Designing a minibinder against a Brevibacillus helix-turn-helix protein

The starting design is an 88-residue minibinder with four strands and a helix. It lays its strands across the helices of the target, a helix-turn-helix conjugative transposon-like domain-containing protein from Brevibacillus, while its own helix meets the target's C-terminal tail.

Target: MSLLTLVKRAQNNDESAMVEIIERFEPKIRKSLRFTDISVREDIHQEIVFRMIKAVKSYRLANESNRLIDREPL

Starting design: GNVIVNLFVMDDNGDVIYEEIIRAPPGSPPPEGPRVLVNVFVYLDENGEVIMSFVIIIPLDGRPLTEEEERLIEEALRRVEEIIRELQ

Modelled complex:
């Protein structure tokens, strides 16, 4: 199933779609933490997952900005 | 540099087709590790067009970003946009 289809389902409260999205991101999230101190890795991992869930829920699928990358406010 | 950007460029199935680490400022990482982690996920369709992107910015010590860090992140994200255009 395409990522775009999963995001649409997750935005319509399909919890299994959200789980699948996070599972697809998991190896990349883990790789991104390799330079992070081991003592905080689990906490940072949880924060990344939380922010990813929010980003998926708020993502606007028809992003027409001239920017190639859409960024959430800090 | 204090800012590490992890760029993951993926196809619609989520398979990574390109990845890169961008350090801002450029150079050797500090001994204590980076201060800010930026994860950039970019999904391209079969034509190389961006269908989705996610940017996740984490200050690793929980403190707010400084103005310099915000500038460094914006510079690094412009570099990411250049990279994506070259892949297209």
């Amino acid at each position: 199933m395409s990522l775009l289809t999963l995001v649409k389902r997750a935005q319509n409260n399909d919890e299994s779609a959200m789980v699948e999205i996070i599972e697809r991101f998991e190896p990349k999230i883990r790789k991104s933490l390799r330079f992070t101190d081991i003592s905080v890795r689990e906490d940072i991992h949880q924060e990344i997952v939380f922010r990813m869930i929010k980003a998926v829920k708020s993502y606007r699928l028809a992003n027409e900005s001239n920017r190639l990358i859409d960024r959430e406010p800090l | 540099g204090n800012v590490i950007v992890n760029l993951f460029v993926m196809d619609d199935n989520g398979d990574v087709i390109y990845e890169e680490i961008i350090r801002a400022p450029p150079g050797s990482p500090p001994p204590e590790g980076p201060r800010v982690l930026v994860n950039v996920f970019v999904y391209l369709d079969e034509n190389g067009e961006v269908i989705m992107s996610f940017v996740i910015i984490i200050p690793l010590d929980g403190r707010p970003l400084t103005e310099e860090e915000e500038r460094l992140i914006e510079e690094a994200l412009r570099r990411v946009e250049e990279i994506i255009r070259e892949l297209q």

All structures and outcomes here are computed predictions, untested by experiment. Each variant is made from, and compared with, the current lead, initially the starting design. Changed residues belong to the binder, and the residues they touch belong to the target.

1. Phe8, on strand 1, rests against Lys28 and Ser32, while loop residue Asn13 grazes Arg24. With F8A and N13Q, would you expect stronger or weaker binding? Weaker, in the model. Ala8 hardly reaches Lys28, Gln13 has no steady partner, and binder Gly14 loses its backbone hydrogen bond to Lys28. The missing ring may be responsible, though neither change is isolated.

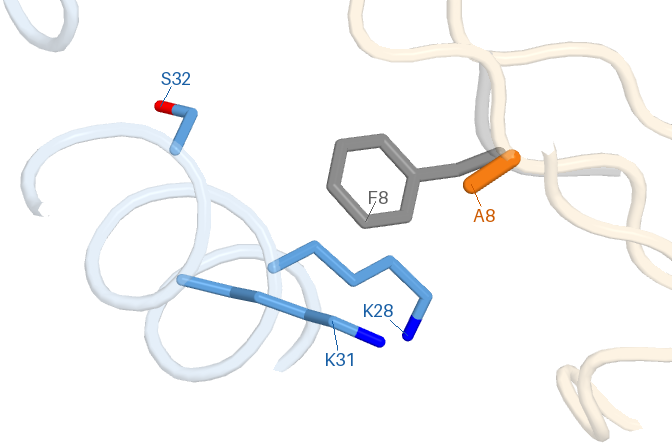
F8A near target Lys28, Lys31 and Ser32, with the old side chain gray, the new one orange and target residues blue. Each close-up shows one of several predicted models, with close polar atoms joined by dashes; only those that persist from model to model count as bonds in the text.

2. Asn39, on strand 3, hydrogen-bonds to Ser32. Does N39K improve predicted recognition? No, it worsens greatly. The variant cannot be placed reliably, perhaps because a long, charged side chain fits badly where a short amide sits.

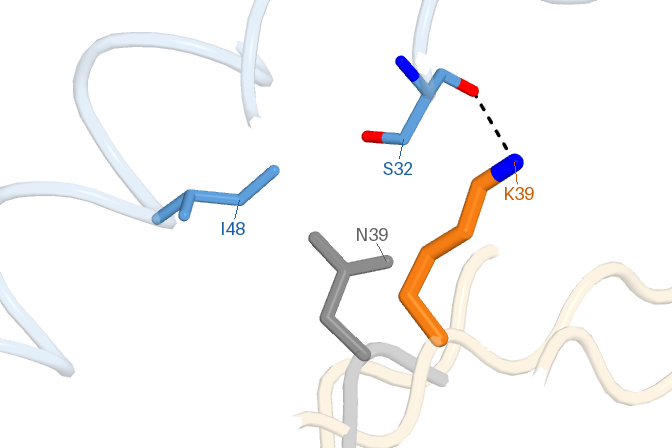
N39K near target Ser32 and Ile48.

3. F8Q replaces the ring over Lys28 and Ser32, and I73E replaces a helix residue that brushes Arg71. Is predicted binding increased, decreased or unchanged? Sharply decreased. No dependable binding arrangement emerges, and either polar replacement could be the cause.

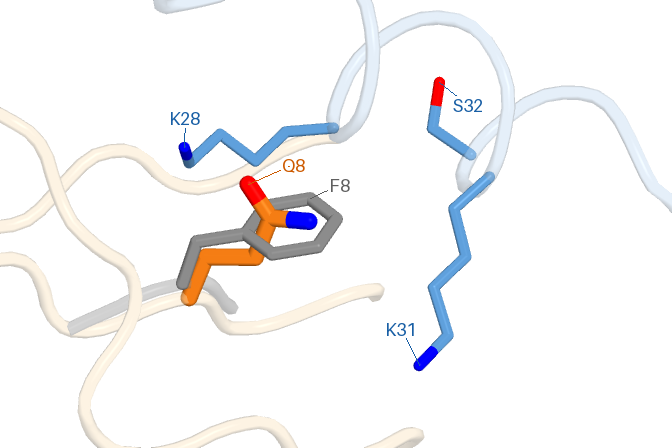
F8Q near target Lys28, Lys31 and Ser32, with the variant laid onto the earlier design's pose.

4. If F8H alone replaces that ring over Lys28 and Ser32, is modelled binding stronger or weaker? Neither; it is comparable. His8 still lies against Lys28, suggesting that a flat ring suits the lysine's hydrocarbon stem.

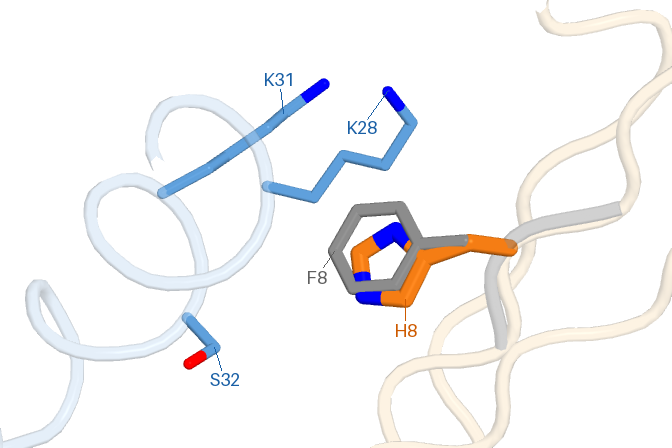
F8H near target Lys28, Lys31 and Ser32.

5. Gly33 sits in a loop with no lasting target contact. Does G33L improve recognition? Yes, by prediction, and this variant becomes the current lead. Leu33 reaches Thr36 and Asp37, while binder Asn6 and Leu37 pick up Phe35. The leucine probably helps by covering more of this target loop.

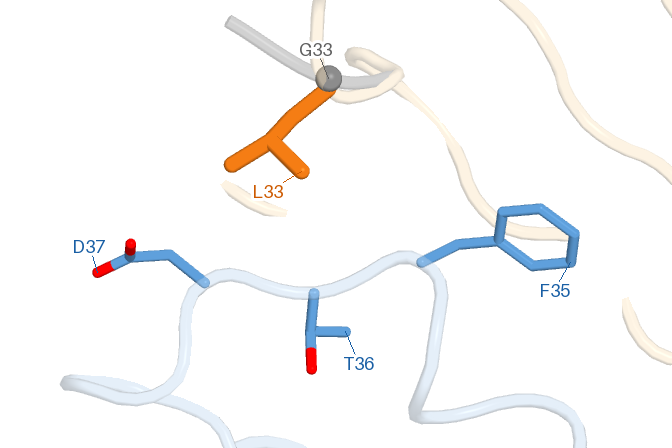
G33L near target Phe35, Thr36 and Asp37.

6. Phe41, on strand 3, nestles among Phe25, Lys28 and Met52. How would you classify computed binding after F41S? Greatly decreased. The model finds no convincing fit, likely because a small, polar serine leaves this greasy patch unfilled.

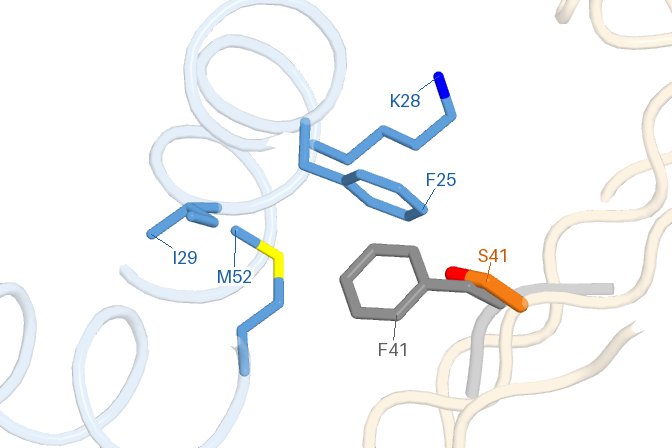
F41S near target Phe25, Lys28, Ile29 and Met52.

7. Beside Phe41 and its contacts with Phe25, Lys28 and Met52, Val42 skims Ile69. Would F41Y with V42I make a stronger or weaker binder? Weaker, as modelled. Ile42 settles against Ile69, but Tyr41 loses Lys28. The added hydroxyl may disturb a snug site, although the changes are not separated.

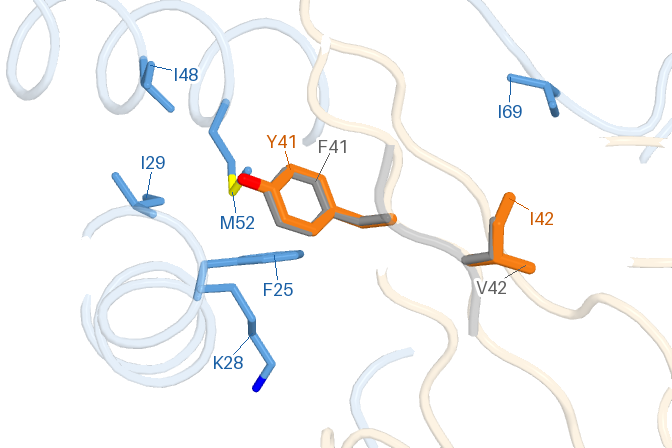
F41Y and V42I near target Phe25, Lys28, Ile29, Ile48, Met52 and Ile69.

8. Phe54, on strand 4, touches Phe25, Met52, Ala55, Val56 and Tyr59, while Ile73 brushes Arg71. Do F54W and I73Y improve predicted recognition? No, it becomes far worse. Trp54 keeps all but target Met52, and Tyr73 leans on Arg71. These modest shifts do not explain so large a drop.

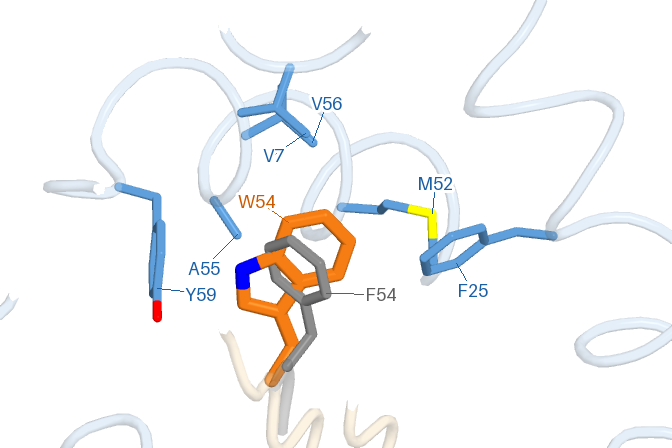
F54W near target Val7, Phe25, Met52, Ala55, Val56 and Tyr59.

9. In the current lead, Asn6 on strand 1 meets Ser32 and Phe35, and Ser53 on strand 4 meets Ile69. Do N6V and S53A increase or decrease expected binding? They decrease it greatly. Val6 keeps both partners and Ala53 shifts to Leu68, so the contacts offer little explanation.

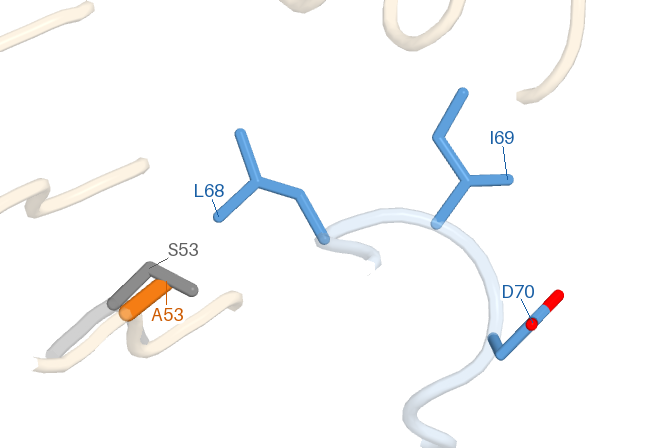
S53A near target Leu68, Ile69 and Asp70.

10. Loop residue Gly14 hydrogen-bonds to Lys28 through its backbone. With G14E, is predicted binding stronger or weaker? About the same. Glu14 forms a salt bridge with Arg24 and a hydrogen bond to the backbone of Leu3, but losing the Lys28 bond may offset these.

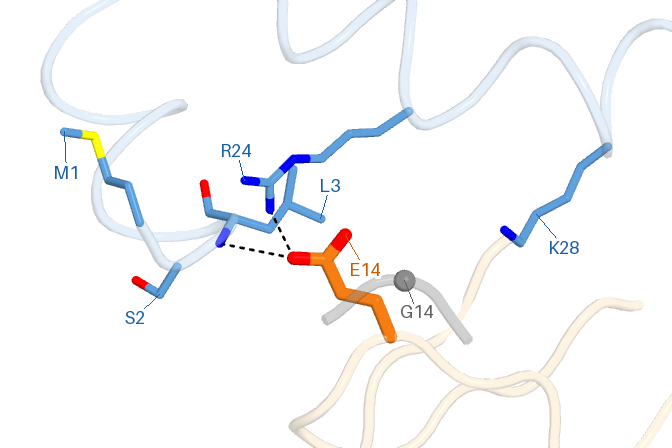
G14E near target Met1, Ser2, Leu3, Arg24 and Lys28.

11. Tyr43, on strand 3, covers Leu3 and Phe25, and Phe54 fills the patch between Phe25 and Tyr59. Do Y43Q and F54W improve recognition? No; it is predicted to stay similar. Gln43 keeps only Leu3, and Trp54 trades target Met52 and Tyr59 for Val7. Tryptophan can thus be accommodated, so variant 8 may reflect I73Y or crowding with binder Tyr43.

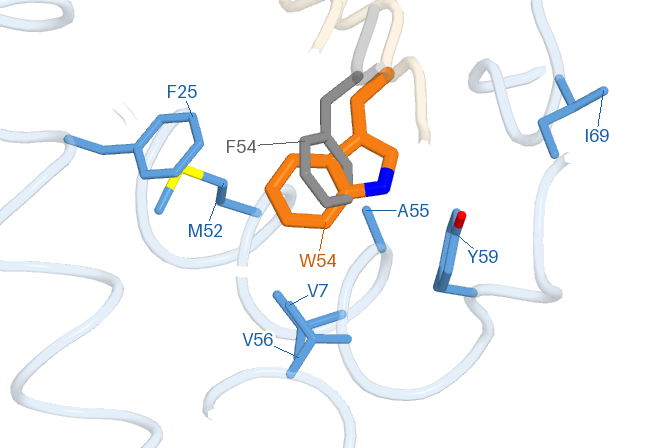
F54W near target Val7, Phe25, Met52, Ala55, Val56, Tyr59 and Ile69.

12. Asn6 touches Ser32 and Phe35, and Phe8 now touches Lys28 and Lys31. How would you classify modelled binding after N6Y and F8W? Increased, and the pair is carried into the current lead. Tyr6 adds Lys31, while Trp8 keeps both lysines. Broad rings plausibly suit the lysine stems, though neither change earns credit alone.

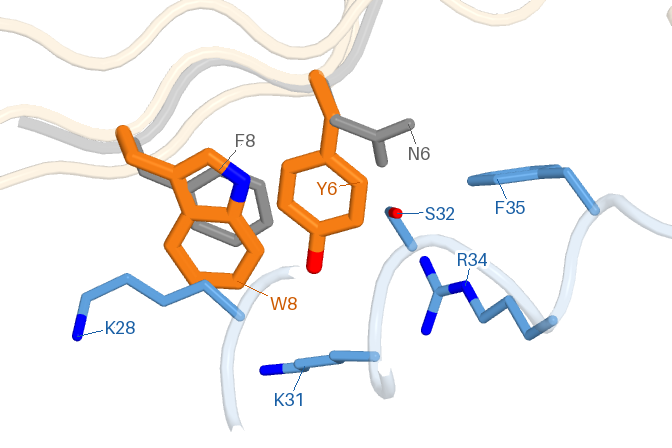
N6Y and F8W near target Lys28, Lys31, Ser32, Arg34 and Phe35.

13. Ile4, on strand 1, contacts Phe35, and Tyr43 contacts Leu3 and Phe25. Would I4L with Y43I bind more strongly or more weakly? More strongly, by prediction, and both join the current lead. Leu4 keeps Phe35, while Ile43 only skims its partners. Binder Met10 gains Phe25 and binder Asp12 hydrogen-bonds to the backbone of Leu3. Removing the tyrosine may let them approach, since similar contacts appear in variant 11, albeit without a net gain.

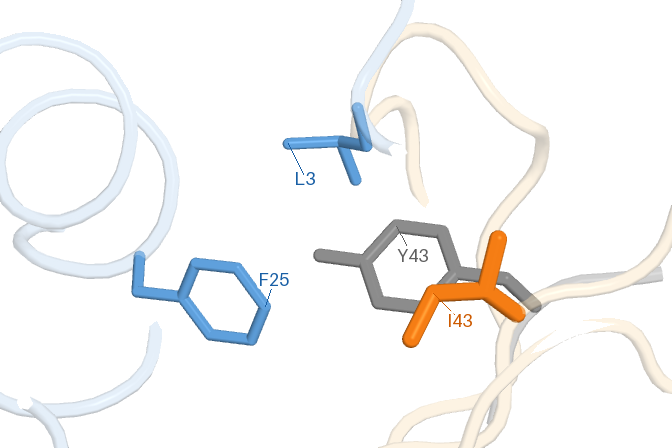
Y43I near target Leu3 and Phe25.

14. Ile56, on strand 4, lies against Ile48, Arg51 and Met52, and loop residue Leu60 against Thr36 and Ile44. Do I56R and L60I improve computed recognition? No, it worsens. Arg56 gains a salt bridge with Glu72 but leaves target Ile48 and Met52, and Ile60 loses Thr36. The charge pair may not repay the lost hydrophobic packing.

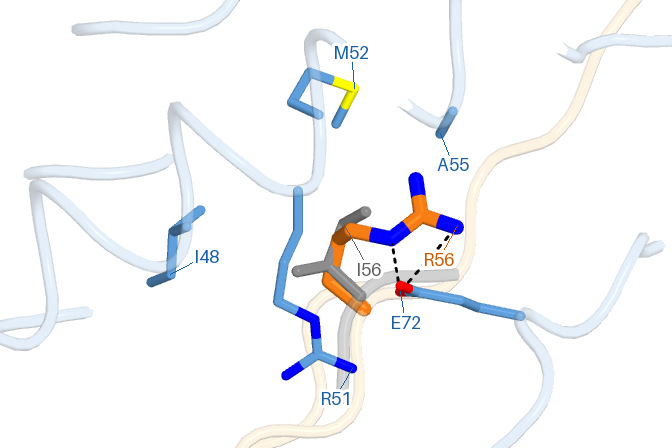
I56R near target Ile48, Arg51, Met52, Ala55 and Glu72.

15. Leu37, on strand 3, touches Ser32, while Ile57, on strand 4, touches Leu74 and bonds to Arg51 through its backbone. With L37T and I57V, is predicted binding increased, decreased or unchanged? Decreased. The backbone bond survives, but both side chains lose their partners, probably because they are too short.

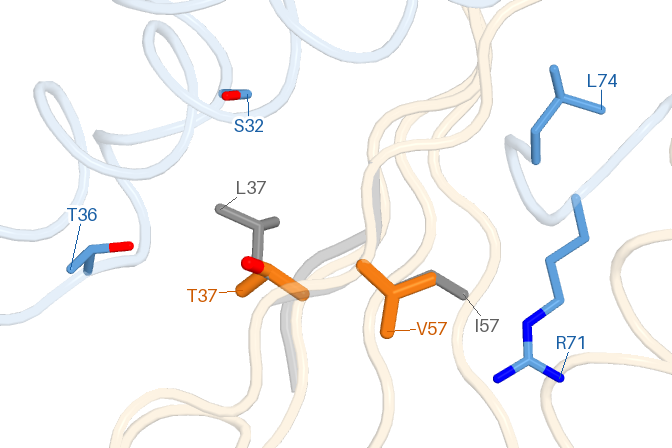
I57V and L37T near target Ser32, Thr36, Arg71 and Leu74.

16. Phe54 spans the patch from Phe25 to Tyr59, and Leu60 meets Thr36 and Ile44. Would F54V with L60Q make a stronger or weaker binder? Neither, in the model. Val54 makes only glancing contacts, while Gln60 hydrogen-bonds to Thr36 and the backbone of Phe35. A gain may balance a loss, or the ring may matter less than it appears.

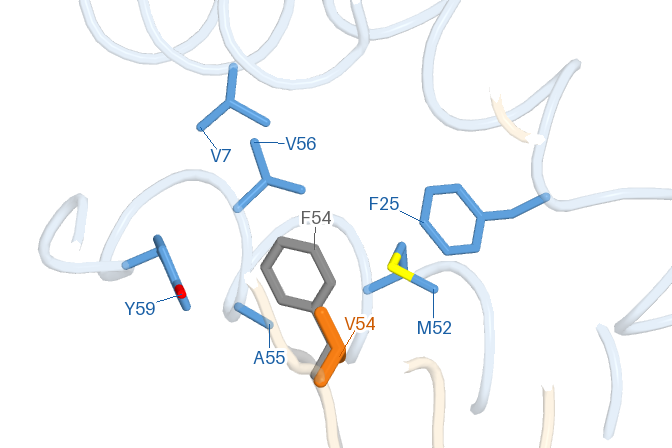
F54V near target Val7, Phe25, Met52, Ala55, Val56 and Tyr59.

17. Glu74, on the helix, forms a salt bridge with Arg71, and terminal Gln88 grazes Leu68. Do E74D and Q88T improve expected recognition? No; it is essentially unaffected. Asp74 preserves the bridge, and Thr88 gives up only a marginal contact.

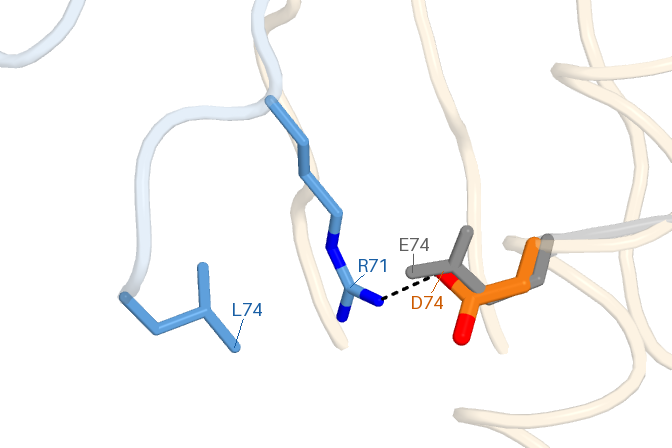
E74D near target Arg71 and Leu74.

18. Ser53 hydrogen-bonds to Tyr59 through its own backbone, and also to the backbone of Asp70. How would you classify predicted binding after S53E? About unchanged. Glu53 keeps the Tyr59 bond and loses the Asp70 bond, which therefore seems dispensable.

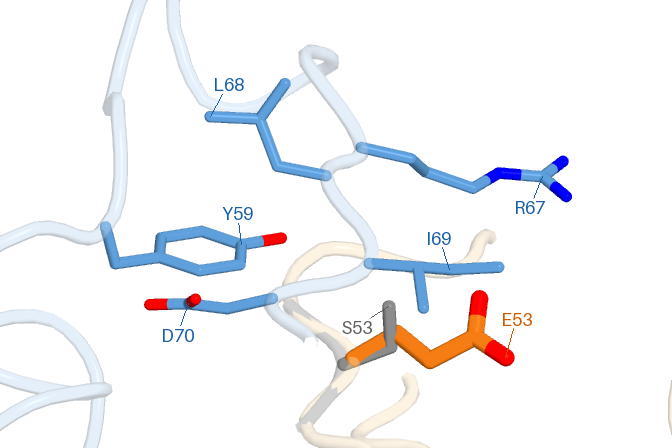
S53E near target Tyr59, Arg67, Leu68, Ile69 and Asp70.

The best design overall is variant 13, which carries I4L, N6Y, F8W, G33L and Y43I. It is predicted to bind far better than the starting design, with a confidently modelled interface.

Final design: GNVLVYLWVMDDNGDVIYEEIIRAPPGSPPPELPRVLVNVFVILDENGEVIMSFVIIIPLDGRPLTEEEERLIEEALRRVEEIIRELQ

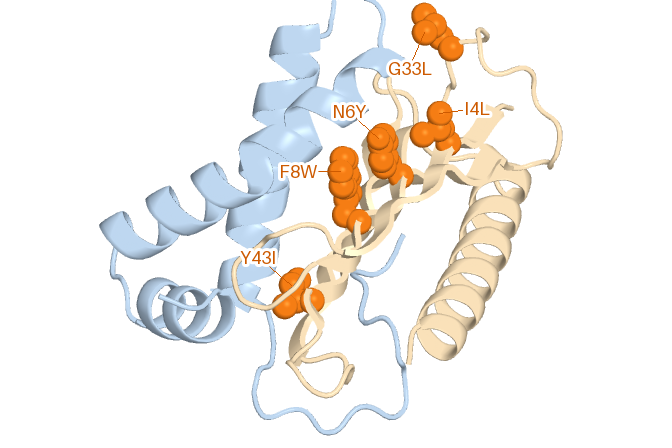
The final complex, with the target pale blue, the binder pale orange and side chains that differ from the start as orange spheres.

The predictions favor a hydrophobic center, with binder Phe41 against target Phe25 and Met52, and binder Ile56 against target Ile48 and Met52. Beside it, they favor a short amide at binder position 39 for target Ser32, and aromatic rings at positions 6 and 8 over target Lys28, Lys31 and Phe35. At the edges, leucine at position 33 and full-length aliphatic side chains at 37 and 57 fare well, as does Ile43 together with Leu4. Binder positions 14, 54 and 74 appear more forgiving.

The clearest changes to avoid are lysine at 39 and serine at 41. Evidence from paired changes also argues against losing the ring at 8, placing a charge at 56, altering Ile73, or combining Val6 with Ala53. New salt bridges bring no predicted gain here when they displace existing contacts.